The target is an ANTAR domain-containing protein from Pseudonocardiaceae.

Target sequence: MSEFEAELRNKVAEAERTLHEARQAGHDYEIHLHTARIRDLLDLATRHGIDTTGWIAAALLENSGTGC

Starting minibinder: SKEEEVIELLKENIKLVKETGDRTFEIAAKILLDLFELISSSSAFSEEEREEEYSKIIGFLKTLLEKIKEKKKELEEKENN

The predicted pose of the binder on its target:
């Protein structure tokens, strides 16, 4: 496992925790921001051939803001 | 350059977020700073990949900045009560 992969996984884990906190607080713009950031980190990992299975629960990436 | 734009936006965000004292904004700004540091310092990224990531970070920072300015304005109104 490369140090790059480890850094990405750590960033995803931190973002997941922050997203969870934002959802509990009902901060819609932060939910959207952190969701988009996590998707970007996973995409970066995939572009570099990293298997991101199990890095984050797919349900956490749902748009829970319902457009409001 | 996009790198310079990210740096300017980060500086403005960090300055203003400190004035709000809002923990959620501080966390968001720190996370974007950490992402920028990863993208800028890692040699694993191509120049094209780096530019794409900077563009995404710029968009996030601009949106966050607008939210911080709105919160700061709200807080100033409450302090004047």
């Amino acid at each position: 496992m490369s140090e790059f992969e480890a850094e990405l996984r750590n960033k995803v884990a931190e973002a997941e925790r922050t997203l969870h906190e934002a959802r509990q607080a009902g901060h819609d713009y932060e939910i959207h921001l952190h969701t988009a950031r996590i998707r970007d980190l996973l995409d970066l990992a995939t572009r570099h051939g990293i298997d991101t299975t199990g890095w984050i629960a797919a349900a956490l990436l749902e748009n829970s803001g319902t457009g409001c | 350059s996009k790198e310079e734009e990210v740096i300017e936006l980060l500086k403005e965000n960090i300055k203003l977020v400190k004035e709000t004292g809002d923990r959620t904004f501080e966390i968001a700004a720190k996370i974007l700073l950490d992402l920028f540091e990863l993208i800028s310092s890692s040699s694993a990224f191509s120049e094209e990949e780096r530019e794409e990531e900077y563009s995404k970070i710029i968009g996030f920072l601009k949106t966050l900045l607008e939210k911080i300015k709105e919160k700061k304005k709200e807080l100033e109104e409450k302090e004047n009560n």

All structures and binding effects here are computed predictions, and experiments might show something different.

The first variant combines L38K and F60G. The binder's Leu38, in helix 2, rests against target Glu7 and Lys11, while its Phe60, in helix 3, meets target Leu33, Ala36 and Arg37. Where both mutations are made, predicted affinity drops sharply. No reliable bound structure emerges, and either loss of a nonpolar side chain could be responsible. The starting design remains the running best.

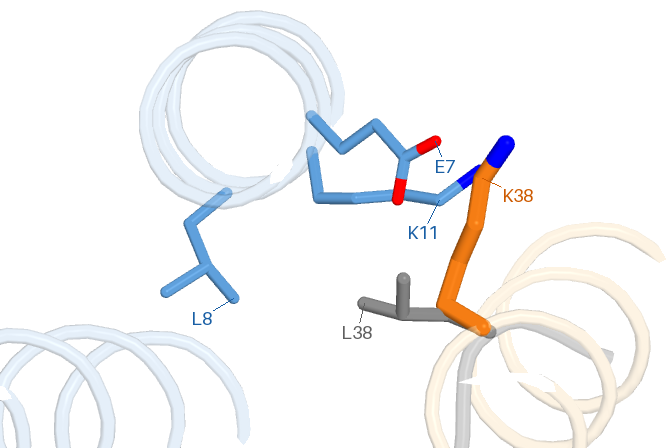
L38K laid onto the earlier pose, with the old side chain gray, the new one orange, and target Glu7, Leu8 and Lys11 blue. Dashes in these pictures mark polar contacts in a single prediction; the description keeps to bonds found in a majority of the models.

L38F replaces the same leucine, beside target Glu7 and Lys11, with an aromatic residue. In this variant, the modelled interaction with the target is strengthened. Phe38 keeps both neighbors and also reaches target Phe4 and Leu8, although binder Leu35 loses touch with target Arg37. The larger ring probably covers this nonpolar patch more fully. L38F is carried forward.

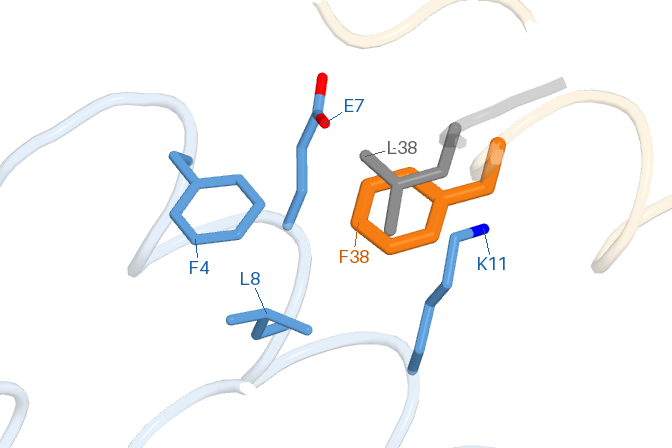
L38F with target Phe4, Glu7, Leu8 and Lys11.

F38Y adds a hydroxyl to the ring lying against target Phe4, Glu7, Leu8 and Lys11. Against the running best, it is predicted to leave a far poorer binder. The variant cannot be placed reliably on the target, perhaps because the hydroxyl lacks room or would be buried without a hydrogen-bond partner. Phe38 stays.

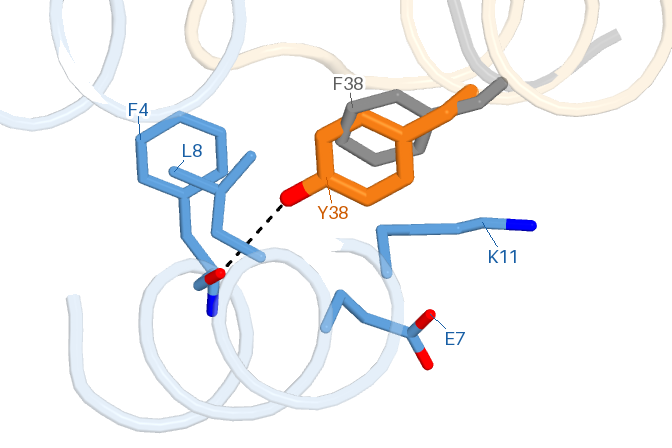
F38Y among target Phe4, Glu7, Leu8 and Lys11.

K67M and K71L remove positive charges from helix 3, where Lys67 grazes target Tyr29 and Lys71 has no lasting partner. Together they render the binder neither more nor less potent in predicted binding. Neither new side chain settles on the target, suggesting that added hydrophobicity has little to work with here. Both lysines stay.

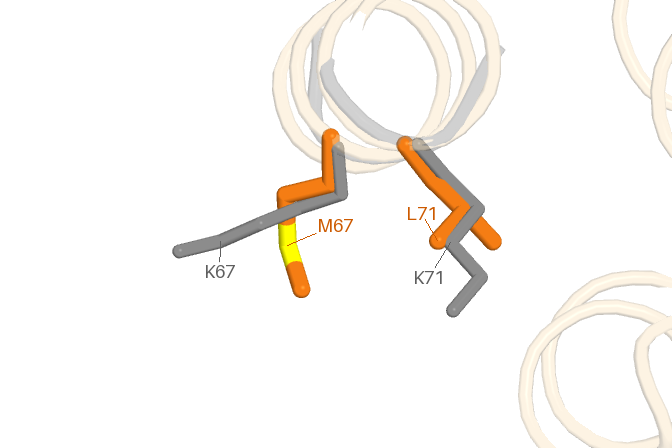
K67M and K71L, with the old binder laid onto the new pose and no target residue close enough to draw.

D34E lengthens a helix 2 acid that forms a salt bridge with target Lys11, while E53D shortens a helix 3 acid lying against target Leu44 and near the like-charged Asp40. With both, the modelled association seems to deteriorate severely. There is no dependable pose to inspect. Since the charges are conserved, side-chain reach may matter at one or both sites. Neither mutation is kept.

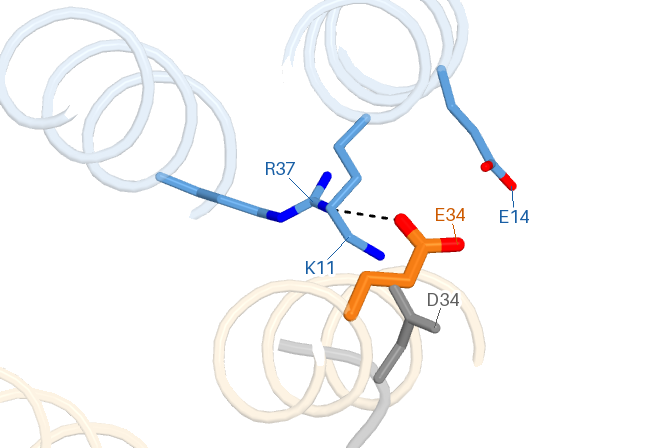
D34E with target Lys11, Glu14 and Arg37.

E53Q neutralizes the glutamate near target Asp40 and Leu44, and T63E puts a charge where helix 3 touches target Tyr29. The predicted affinity conferred by the pair roughly equals that of the running best. Gln53 only brushes target Leu44 and Arg47, and Glu63 makes no regular contact. Binder Arg23 gains a salt bridge to target Glu30 while binder Phe45 leaves target Leu44, so gains and losses may cancel. The pair is set aside.

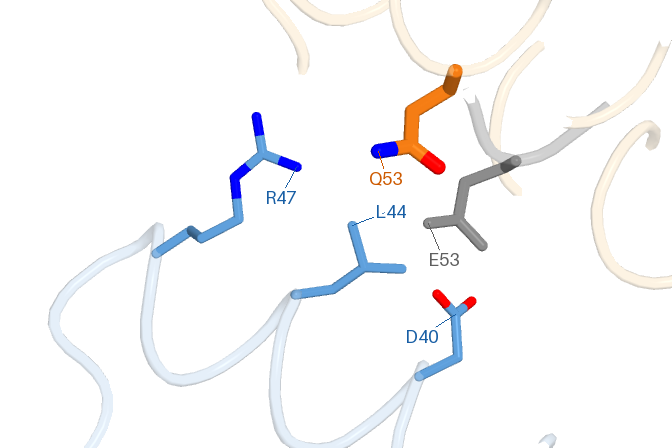
E53Q with target Asp40, Leu44 and Arg47.

I31L alters a helix 2 residue touching target Thr18, His34 and Arg37, and L64Y alters a helix 3 residue touching target Tyr29. Where both are made, predicted affinity is essentially preserved. Leu31 retains only Arg37, and Tyr64 skims target Tyr29 and Leu33. Binder Phe60 loses some packing, possibly offset by new contacts from binder Arg23 and Ile27 to target Glu30. The running best is unchanged.

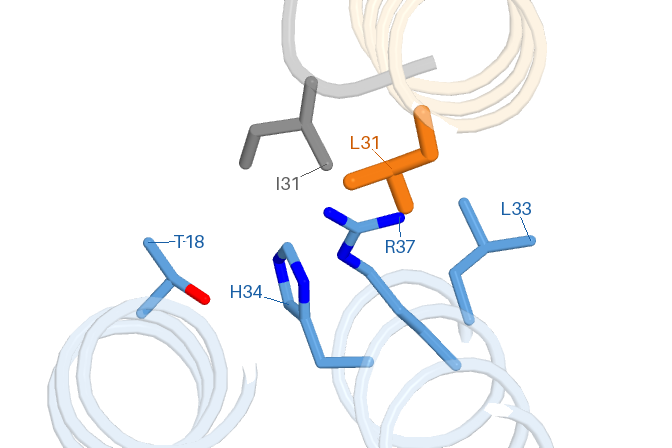
I31L with target Thr18, Leu33, His34 and Arg37.

F38V and L64V shrink the binder side chains that meet the target's Phe4 and Leu8 patch and its Tyr29, respectively. In this variant, the computed interaction is greatly weakened. No convincing complex forms. A short, branched valine probably cannot span the surface that Phe38 covers, though L64V may contribute. Both are discarded.

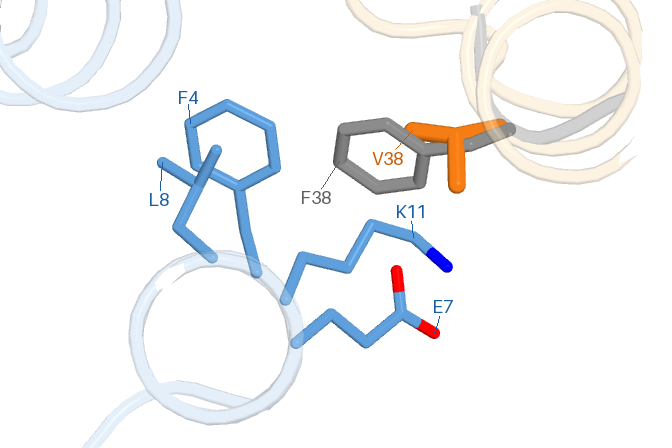
F38V laid onto the earlier pose, with target Phe4, Glu7, Leu8 and Lys11.

F38D swaps the ring on that same patch for an acid, while E53Y replaces the glutamate beside target Asp40 and Leu44 with a ring. Against the running best, the pair is predicted to make a much poorer binder. Its placement is uncertain. Burying a carboxylate among nonpolar side chains is a plausible cost, but the tyrosine's effect cannot be separated out. Neither is adopted.

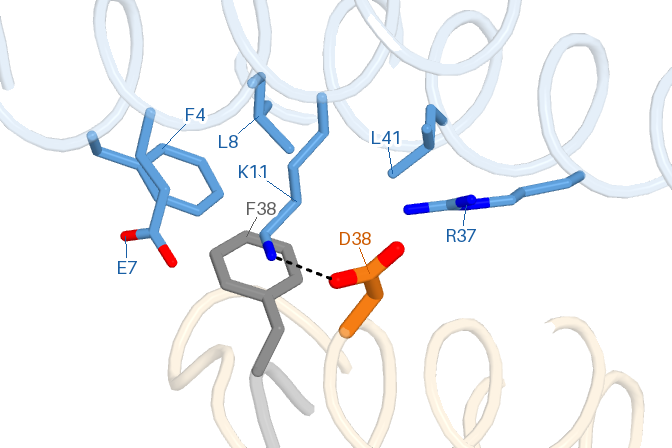
F38D with target Phe4, Glu7, Leu8, Lys11, Arg37 and Leu41.

T24A trims a helix 2 threonine that hydrogen-bonds to target His27 and touches Glu30. It comes with I68L, at a helix 3 position with no stable target contact. These mutations render the binder more potent in predicted binding. Ala24 lies against target Tyr29, and Leu68 remains unengaged. Target Glu30 gains a salt bridge from binder Arg23 and packing from binder Ile27, while losses include the bridge from binder Glu52 to target Arg47. The smaller residue may let helix 2 settle differently, but neither mutation is tested alone. Both are carried forward.

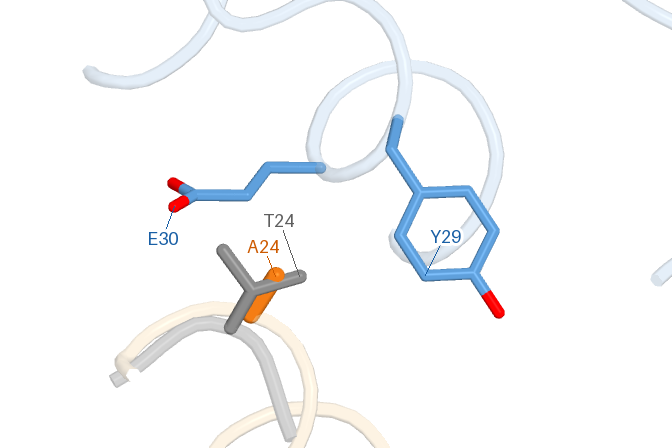
T24A with target Tyr29 and Glu30, the old binder laid onto the new pose.

F38D is next paired with S42Y. Phe38 sits on target Phe4, Glu7, Leu8 and Lys11, while the binder's loop residue Ser42 just reaches Phe4. With these mutations, the modelled association seems to deteriorate badly. No bound arrangement is well supported. A ring in the nearby loop apparently cannot replace the one at position 38, and may bring its own cost. The running best stands.

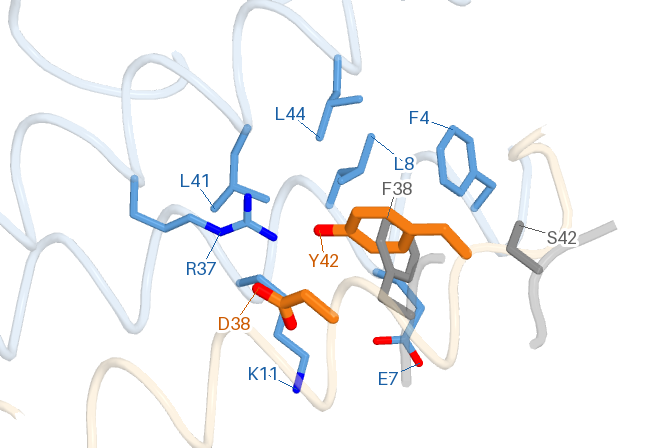
F38D and S42Y with target residues including Phe4, Leu8, Lys11 and Leu44.

F60K changes a helix 3 phenylalanine that, in the running best, no longer contacts the target consistently. The predicted affinity it confers exceeds that of the running best. Lys60 forms a salt bridge with target Asp40, so the gain likely comes from trading an idle ring for a complementary charge. F60K is carried forward.

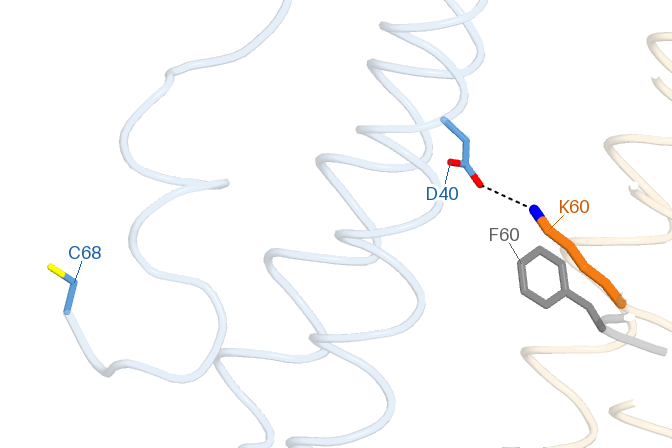
F60K with target Asp40 and Cys68.

F38K and E53Q come together. Phe38 now touches target Leu44 as well as its earlier partners, and Glu53 forms a salt bridge with target Arg47. Where both mutations are made, predicted affinity falls steeply. No trustworthy pose results. Lysine probably suits the nonpolar patch poorly, but E53Q, although tolerated in an earlier pair, now removes a charge pairing. Neither is kept.

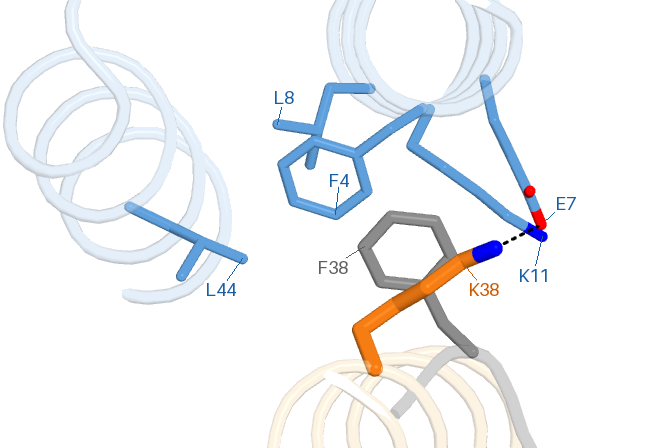
F38K with target Phe4, Glu7, Leu8, Lys11 and Leu44.

I31N puts an amide in place of the helix 2 isoleucine, which now lies against target Leu33 and Arg37. In this variant, the predicted interaction is much weakened. Asn31 keeps Arg37, but both it and binder Ala28 lose Leu33. The hydrogen bond to target His48 also passes from binder Glu49 to Glu53. Given the earlier tolerance of leucine, position 31 appears to need a nonpolar side chain. Ile31 stays.

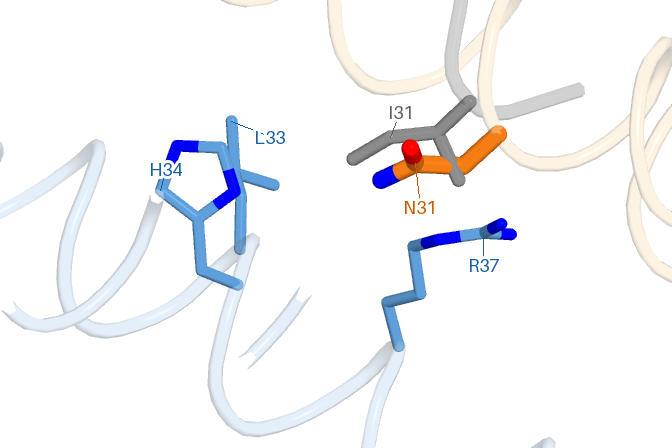
I31N with target Leu33, His34 and Arg37.

A44E enlarges and charges a loop residue touching target Phe4, and E53D shortens the acid paired with target Arg47. Against the running best, they are predicted to give a better binder. Glu44 still meets Phe4, Asp53 keeps the salt bridge, and binder Glu49 now pairs with Arg47 too. That added pairing may explain the gain, though neither mutation can be credited alone. The result also points to D34E as the earlier problem, albeit in a different background. A44E and E53D are carried forward.

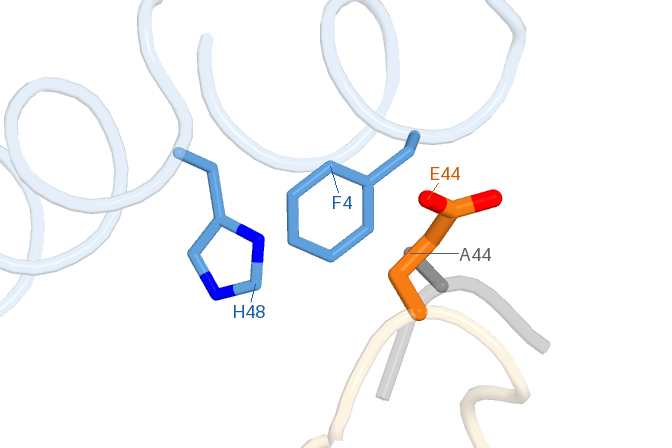
A44E with target Phe4 and His48.

E49K reverses the charge of the helix 3 glutamate that pairs with target Arg47 and hydrogen-bonds to His48. It renders the binder far less potent in predicted binding. Lys49 rests against His48 but makes neither polar interaction, and its charge probably repels Arg47. Glu49 stays.

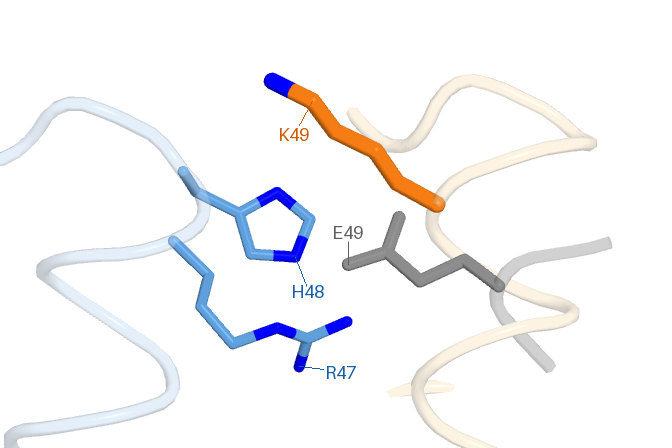
E49K with target Arg47 and His48.

The best design overall carries T24A, L38F, A44E, E53D, F60K and I68L. It is predicted to bind far better than the start, through a confidently modelled interface.

Final sequence: SKEEEVIELLKENIKLVKETGDRAFEIAAKILLDLFEFISSSSEFSEEEREEDYSKIIGKLKTLLEKLKEKKKELEEKENN

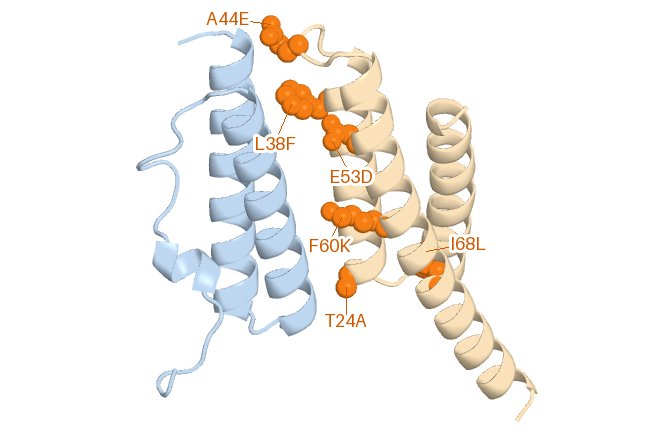
The final complex, with the target pale blue, the binder pale orange, and side chains that differ from the start as orange spheres.

Against this target, the predictions favor phenylalanine at binder position 38, covering target Phe4, Glu7, Leu8, Lys11 and Leu44, with binder Phe45 sharing that surface. Leucine does less well and tyrosine much worse. Every variant with valine, aspartate or lysine there also fares badly, though each carries a second mutation. Position 31 favors a nonpolar side chain over asparagine, facing target Leu33 and Arg37, and a small alanine at position 24 is compatible with target Tyr29.

Around this packing, the predictions favor complementary charges: binder Arg23 with target Glu30, binder Asp34 with target Lys11, binder Lys60 with target Asp40, and binder Glu49 and Asp53 with target Arg47. Single mutations support the pairings at positions 49 and 60 most directly. Nonpolar replacements at 67 and 71 bring no predicted benefit, and lengthening Asp34 is suspect. The main things to avoid are polar groups at 31 and 38 and a positive charge at 49.